The surface covered by this antibody Fv on QueH, the epoxyqueuosine reductase of Dehalococcoides mccartyi, comprised a helix bearing charged side chains, the loop after it and a neighbouring aromatic patch. All structures and outcomes here were computed, with each verdict resting on a modelled interface rather than an assay.

Target sequence: MAPKLLLHGCCAHCTAYSFKYWQEQGFAVSVYWYNPNIHPFMEHQSRLEAMRKLSAEMGFELITEPSYHMAEYFKNVSANVDGRCRICFDMRLGQTAAYAAGHGYEYFSSSLFISPHQKHQDAVCSAEALAKETGVRFAYADLRKRYSDSRHITKPLDLYRQQYCGCVYSEYERFGKPNSPA

Starting Fv: VH: EVQLLESGGGLVQPGGSLRLSCAASGFTFKDYEMSWVRQAPGKGLEWVSDISSTGWTIHYADSVKGRFTISRDNSKNTLYLQMNSLRAEDTAVYYCARDRGVWEGEDFDYWGQGTTVTVSS VL: QAVLTQPASLSASPGASASLTCTLRSGINVGKYRIYWYQQKPGSPPQYLLRYKSDSNKQQGSGVPSRFSGSKDASANAGILLISGLQSEDEADYYCMIWYSKAYVFGGGTKLTVL

Backbone model:
Amino acid sequence: MAPKLLLHGCCAHCTAYSFKYWQEQGFAVSVYWYNPNIHPFMEHQSRLEAMRKLSAEMGFELITEPSYHMAEYFKNVSANVDGRCRICFDMRLGQTAAYAAGHGYEYFSSSLFISPHQKHQDAVCSAEALAKETGVRFAYADLRKRYSDSRHITKPLDLYRQQYCGCVYSEYERFGKPNSPA
Amino acid sequence: EVQLLESGGGLVQPGGSLRLSCAASGFTFKDYEMSWVRQAPGKGLEWVSDISSTGWTIHYADSVKGRFTISRDNSKNTLYLQMNSLRAEDTAVYYCARDRGVWEGEDFDYWGQGTTVTVSS
Amino acid sequence: QAVLTQPASLSASPGASASLTCTLRSGINVGKYRIYWYQQKPGSPPQYLLRYKSDSNKQQGSGVPSRFSGSKDASANAGILLISGLQSEDEADYYCMIWYSKAYVFGGGTKLTVL
Repeated sequence: MAPKLLLHGCCAHCTAYSFKYWQEQGFAVSVYWYNPNIHPFMEHQSRLEAMRKLSAEMGFELITEPSYHMAEYFKNVSANVDGRCRICFDMRLGQTAAYAAGHGYEYFSSSLFISPHQKHQDAVCSAEALAKETGVRFAYADLRKRYSDSRHITKPLDLYRQQYCGCVYSEYERFGKPNSPA
Repeated sequence: EVQLLESGGGLVQPGGSLRLSCAASGFTFKDYEMSWVRQAPGKGLEWVSDISSTGWTIHYADSVKGRFTISRDNSKNTLYLQMNSLRAEDTAVYYCARDRGVWEGEDFDYWGQGTTVTVSS
Repeated sequence: QAVLTQPASLSASPGASASLTCTLRSGINVGKYRIYWYQQKPGSPPQYLLRYKSDSNKQQGSGVPSRFSGSKDASANAGILLISGLQSEDEADYYCMIWYSKAYVFGGGTKLTVL
């Protein structure tokens, strides 16, 4: 019986190869959508719809959290916006690990580990701590050198293309500051 | 087949330093978290520190924070504990223990034989 | 108030069963935690016995006889190590352990005497 892995999907573009990778490693993989960090709501819905299209194309089970939890995100990050990325990882990976523990998944991981634009070590540290707390094993692979493979899978699908990391703070950082990166 | 071999213990004066090593064999060291656990003479077990398989997540017992530094070298299959500002209450047998691995294993499922640290004037 | 409390000693006869308790501090729910158990004989390092969270989430250590088993008593807020068919070689110190508040925490240990 293939071991079950719950894969947090941060977006469709990162998930495509991450799912393929873990499937090829012999796991029965389900993708879990919980991203309260994506704002405004219509941006969240556009990214979720892209994930639904990817799920249909690749044939993976997509599990969605019923609530968006945007208010909880702002409650948790508003006092420490500069340190928000670790808090965000803790929220998203924490929900993923908790779901895994309650639904018979021995392993969890995330599509965050393919992104060259994320704070990779902070995300790994978050997942490592959660694995210890929940007893669910953290399946880790550094897939940053495989990001182009994921985009190769999604490019023919003409999925919605996101323009910033996800939160309104990152939107402002990209578009609202002098000399901010494009 | 799993083997953990500690070394570097000895007699040291208060305020002194020691560096413990633990040589690991018989398993894929880089896939496992590792811990140091100590036992004072005639006393129970006390966890000292752990380090994740990547080396990026580290915890310390409150009794050693700021004085001890755990590290690992995955290319040499070796775990280390740098002990500074040693105190009499640090006198113990220090065990290297294997924690849960990425793919298998359970916390402290294998232990070394220990190395003795004595802090005495 | 200790996080984990174990009785200092317990005696039982050969062939009988021993039930070793590991009680969590008031306010810490035993149901939430994986309880690890270790055996230590004089002059030797500890050896891993088993881990128990629930009947569907447990693990027996390699080579550990099936007469060692884990359980929980929710009304006592305690983890339980049951040793049935006691043998003289079971005479040892027994420790429980959990991951709590970013630390591994051991109980004080129980010395089991087989008379």

Binder residues carry H: (heavy) or L: (light) and are numbered sequentially along each chain; target residues have no prefix. Each variant was built on and compared with the reference, the best design up to that point.

## H:Asp50 to Phe, H:Ser52 to Thr, L:Arg34 to Gln

Combining H:Asp50 to Phe, H:Ser52 to Thr and L:Arg34 to Gln was predicted to be severely damaging. In CDR-H2, H:Asp50 had formed a salt bridge with Lys132 and H:Ser52 a hydrogen bond with Glu128, while L:Arg34 in CDR-L1 had bonded to the Lys132 backbone. The variant could not be placed reliably, and no single substitution could be blamed.

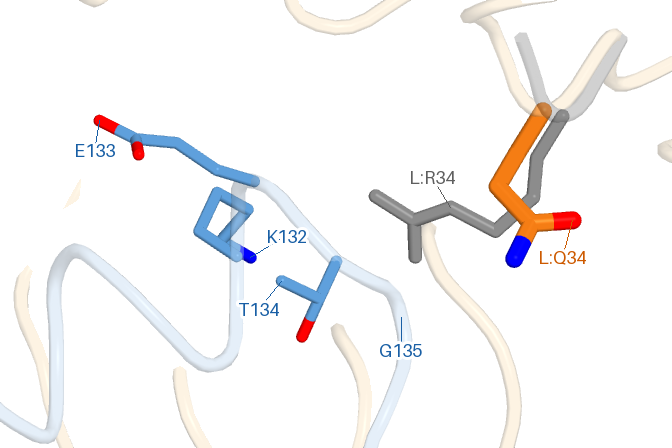
L:Arg34 to Gln beside Lys132 through Gly135, with the old side chain gray, the new one orange and target residues blue. Each close-up shows one of several predicted models, with close polar atoms joined by dashes; the text follows the consensus of the predictions, so the two can differ.

## H:Asp50 to Phe, H:Ser52 to Thr, H:Gly105 to Ser

The same CDR-H2 substitutions, now with H:Gly105 to Ser, scored far below the reference. The glycine, in CDR-H3, had hydrogen-bonded to Arg137 through its backbone. Again the modelled placement was uncertain. Replacing a charged partner of Lys132 with a bulky ring was a plausible shared cause, although it was never tested alone.

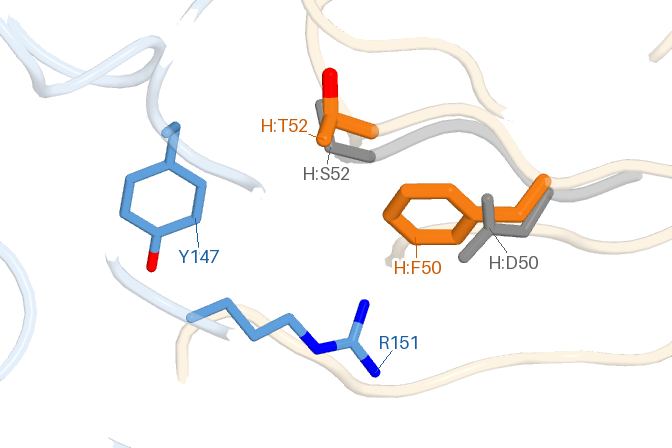
H:Asp50 to Phe and H:Ser52 to Thr with Tyr147 and Arg151, the old binder superimposed on the new pose.

## H:Arg100 to Asn

H:Arg100 to Asn was expected to reduce affinity sharply. This CDR-H3 arginine had bonded to the Gly135 backbone and lain against Gly135 and the like-charged Arg137. Asparagine gave no trustworthy binding geometry, perhaps because it lacked the reach or charge of arginine.

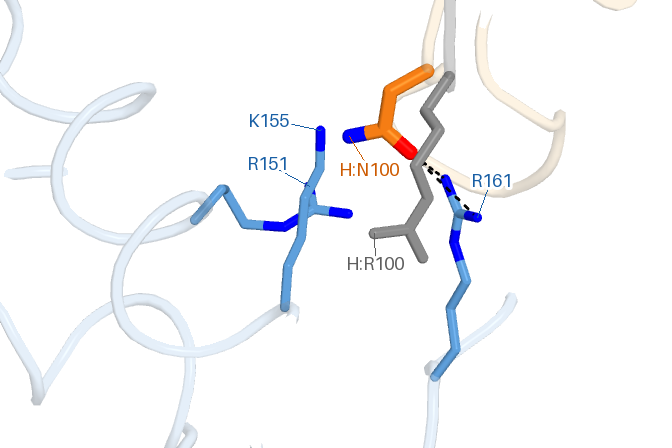
H:Arg100 to Asn with Arg151, Lys155 and Arg161, the old binder overlaid on the new pose.

## H:Glu104 to Thr

H:Glu104 to Thr, in CDR-H3, was predicted to be tolerated, without gain. Both residues hydrogen-bonded to Arg137 through the backbone, a contact that did not require the carboxylate.

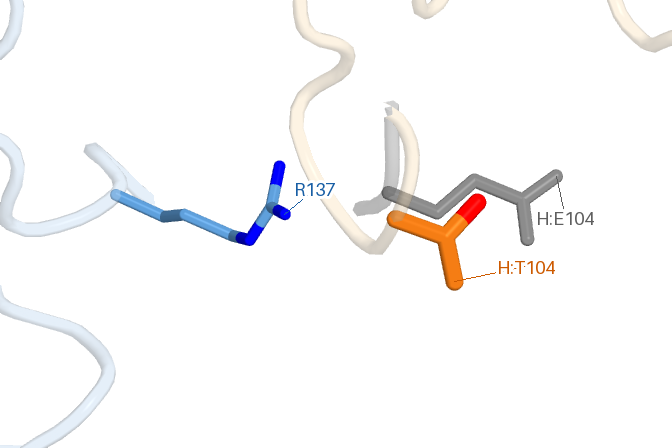
H:Glu104 to Thr beside Arg137.

## H:Glu104 to Gly

With H:Glu104 to Gly, the variant scored about level with the reference. The backbone bond to Arg137 survived, and H:Asp99 gained a salt bridge with Lys132. H:Arg100 left Gly135 and the charge of Arg137 to bond with the Ala131 and Lys132 backbones, apparently for no net benefit.

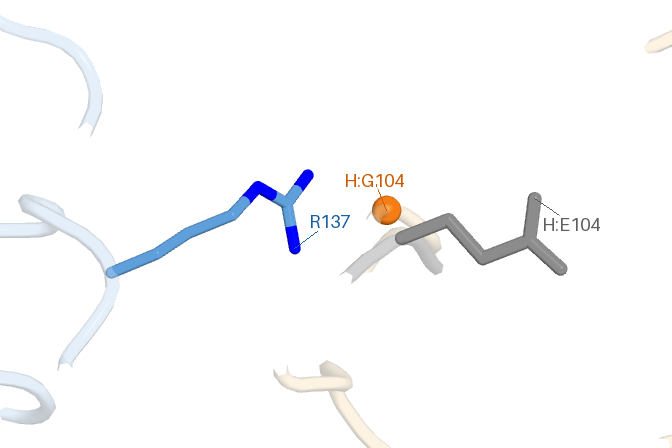
H:Glu104 to Gly beside Arg137.

## H:Glu104 to Ser

H:Glu104 to Ser outperformed the starting design in silico and became the reference. Serine kept the same backbone bond to Arg137, so the contacts did not explain the gain. Nor did charge removal alone, since threonine and glycine had been neutral in effect.

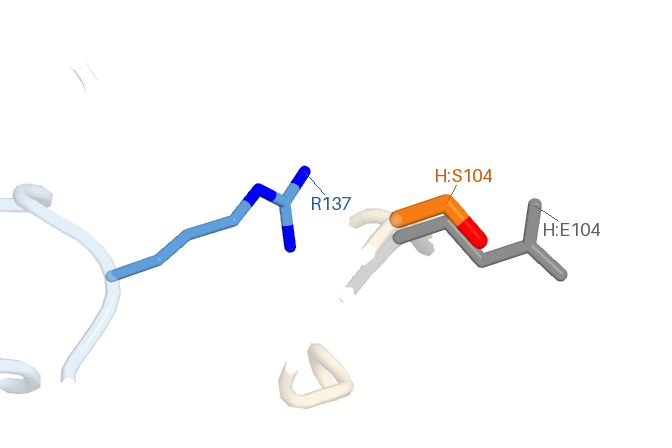
H:Glu104 to Ser beside Arg137.

## H:Trp56 to Thr

A large reduction in affinity was predicted for H:Trp56 to Thr, in CDR-H2. Tryptophan had covered His120, Gln121 and Val124 on the helix. Threonine lost His120 but hydrogen-bonded to Glu128, while H:Thr57 gained contact with Cys125 and stopped resting against Glu128. The new contacts seemed a poor replacement for the broad indole ring.

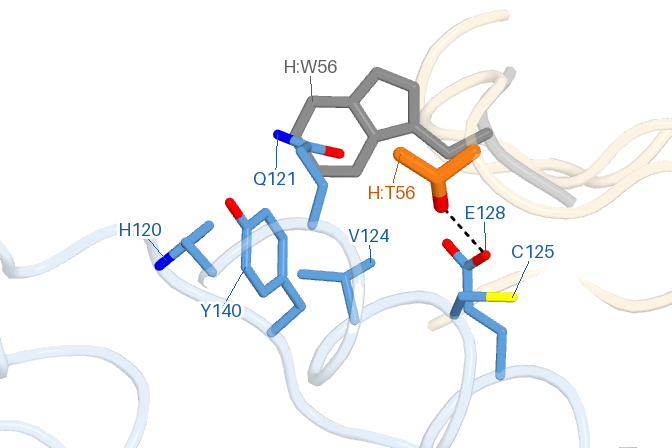
H:Trp56 to Thr with His120, Gln121, Val124 and Glu128.

## H:Ser104 to Asp

H:Ser104 to Asp scored below the reference. The backbone bond to Arg137 persisted, leaving the drop unexplained. Like glutamate before it, aspartate formed no salt bridge with that arginine.

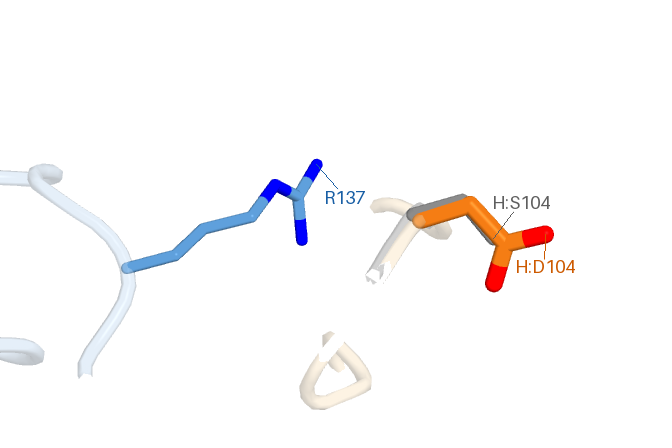
H:Ser104 to Asp beside Arg137.

## H:His59 to Tyr

H:His59 to Tyr was expected to enhance affinity and joined H:Ser104 in the reference. The CDR-H2 histidine had made no consistent target contact, whereas tyrosine lay against Lys132. Its larger ring probably covered the hydrocarbon stem of the lysine, complementing the salt bridges at the tip.

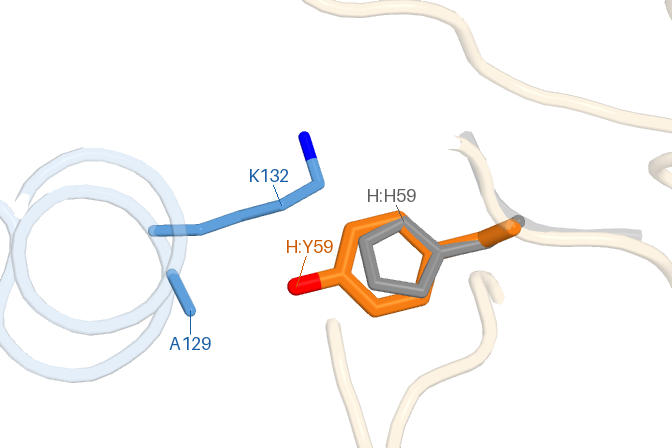
H:His59 to Tyr with Ala129 and Lys132.

## H:Val102 to Phe

H:Val102 to Phe, in CDR-H3, was predicted to be neutral and was not kept. Valine had only grazed Tyr107, Arg137 and Phe138. Phenylalanine reached Trp22, Phe27 and Ala139 and bonded to Tyr107 through its backbone, but H:Trp103 lost its packing against Trp22 and Tyr107. A salt bridge also formed between H:Glu106 and Arg137, while one between H:Asp99 and Lys132 disappeared. The adjacent aromatics seemed to compete for one patch.

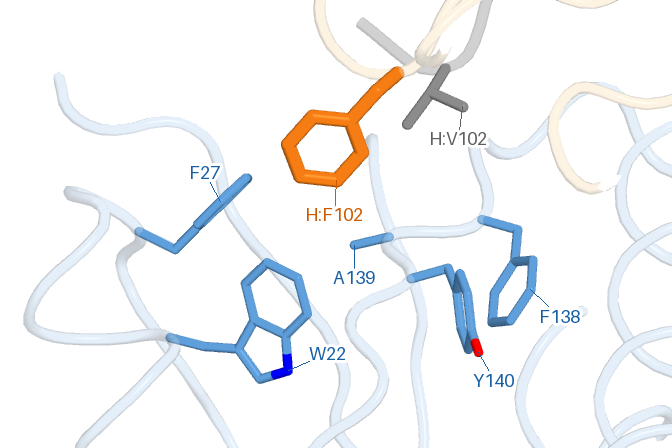
H:Val102 to Phe with Trp22, Phe27 and Ala139.

## H:Trp56 to Leu

H:Trp56 to Leu underperformed in silico. Leucine held Gln121 and Val124 but, like threonine, missed His120. Contacts of H:Thr54 with Tyr140, H:Asp99 with Lys132 and H:Trp103 with Ala139 also vanished. Hydrophobicity alone was apparently insufficient without the span of tryptophan.

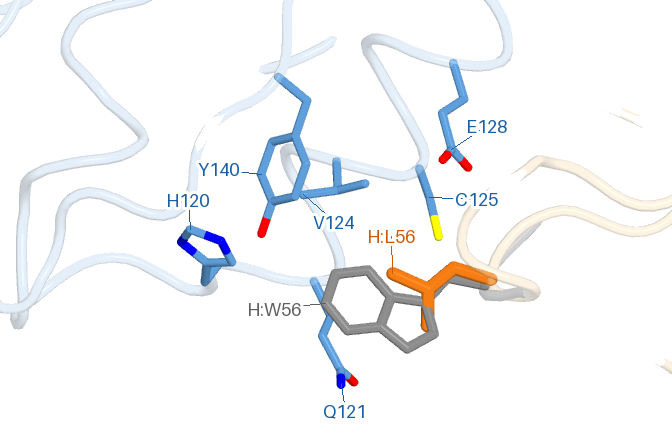
H:Trp56 to Leu with His120, Gln121, Val124 and Tyr140.

## H:Val102 to Met

H:Val102 to Met was predicted to be advantageous and was carried forward. Where valine had made only glancing contact, methionine settled against Ala139 and Tyr140. Its flexible chain probably added nonpolar contact without displacing H:Trp103 as phenylalanine had.

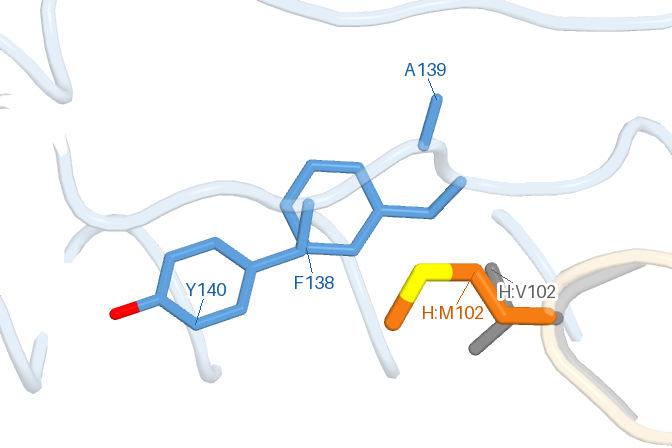
H:Val102 to Met with Phe138, Ala139 and Tyr140.

## H:Arg100 to Tyr

H:Arg100 to Tyr scored far below the reference. Arginine by then simply rested against Gly135; tyrosine bonded to the Gly135 and Arg137 backbones and leaned on Arg137. However, L:Arg34 lost contact with Gly135, L:Trp99 its hydrogen bond to Glu133, and L:Tyr104 its packing against Lys132. The rigid ring may have gained local contacts at the expense of the light chain.

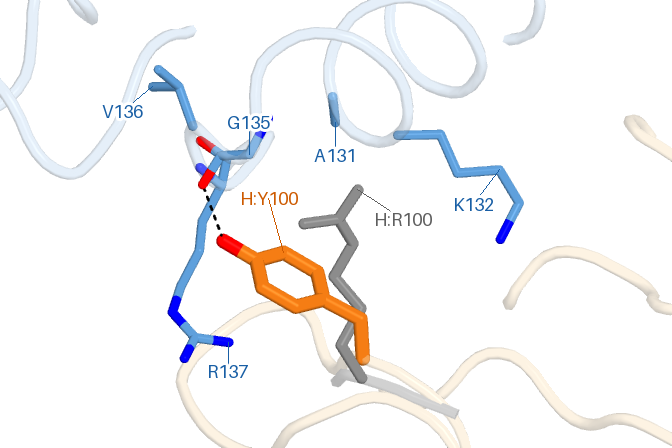
H:Arg100 to Tyr with Lys132, Gly135 and Arg137.

## H:Thr57 to Arg

Reduced affinity was expected from H:Thr57 to Arg, in CDR-H2. The hydrogen bond to Glu128 gave way to contacts with Cys125 and Ala129, with the new charge close to Arg86. H:Tyr59 lost Lys132, L:Arg34 lost Lys132 and Gly135, and H:Arg100 approached the like-charged Lys132. Repulsion and lost contacts probably both contributed.

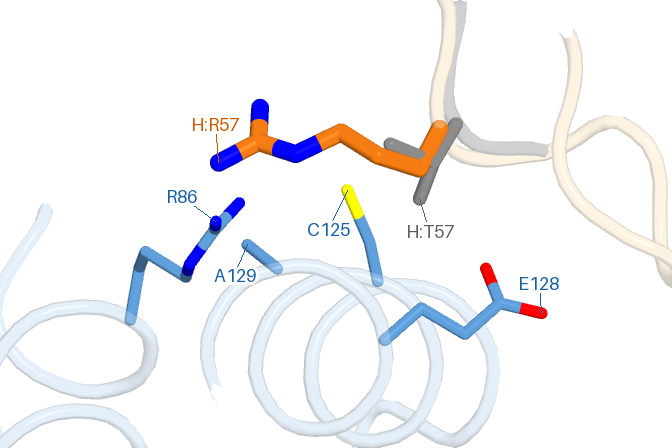
H:Thr57 to Arg with Arg86, Cys125, Glu128 and Ala129.

## The resulting design and the target's preferences

The best design combined H:Glu104 to Ser, H:His59 to Tyr and H:Val102 to Met. It scored far above the start, with a confidently predicted interface.

Final Fv: VH: EVQLLESGGGLVQPGGSLRLSCAASGFTFKDYEMSWVRQAPGKGLEWVSDISSTGWTIYYADSVKGRFTISRDNSKNTLYLQMNSLRAEDTAVYYCARDRGMWSGEDFDYWGQGTTVTVSS VL: QAVLTQPASLSASPGASASLTCTLRSGINVGKYRIYWYQQKPGSPPQYLLRYKSDSNKQQGSGVPSRFSGSKDASANAGILLISGLQSEDEADYYCMIWYSKAYVFGGGTKLTVL

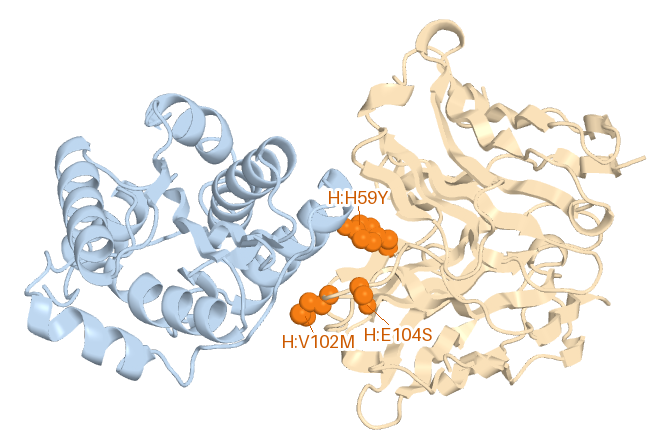
The whole final complex, with the target pale blue, the binder pale orange and the side chains of H:Tyr59, H:Met102 and H:Ser104 as orange spheres.

On the helix, the predictions favored surrounding Lys132 with acids (H:Glu33, H:Asp50) and aromatics (H:Tyr59, L:Trp99, L:Tyr104), offering Glu128 small hydroxyl side chains (H:Ser52, H:Thr54, H:Thr57), and covering His120 with H:Trp56. Along the loop, they favored a long, charged H:Arg100, a flexible, nonpolar H:Met102 and specifically H:Ser104, with the CDR-H3 backbone holding Arg137 and H:Trp103 occupying the aromatic patch. Several of these positions were never varied alone, so their roles rested on modelled contacts.

The predictions argued against shrinking H:Trp56, replacing H:Arg100, putting arginine in place of H:Thr57 or an acid in place of H:Ser104, and the combinations that altered H:Asp50 and H:Ser52. Added contacts were favored when they left the existing ones intact.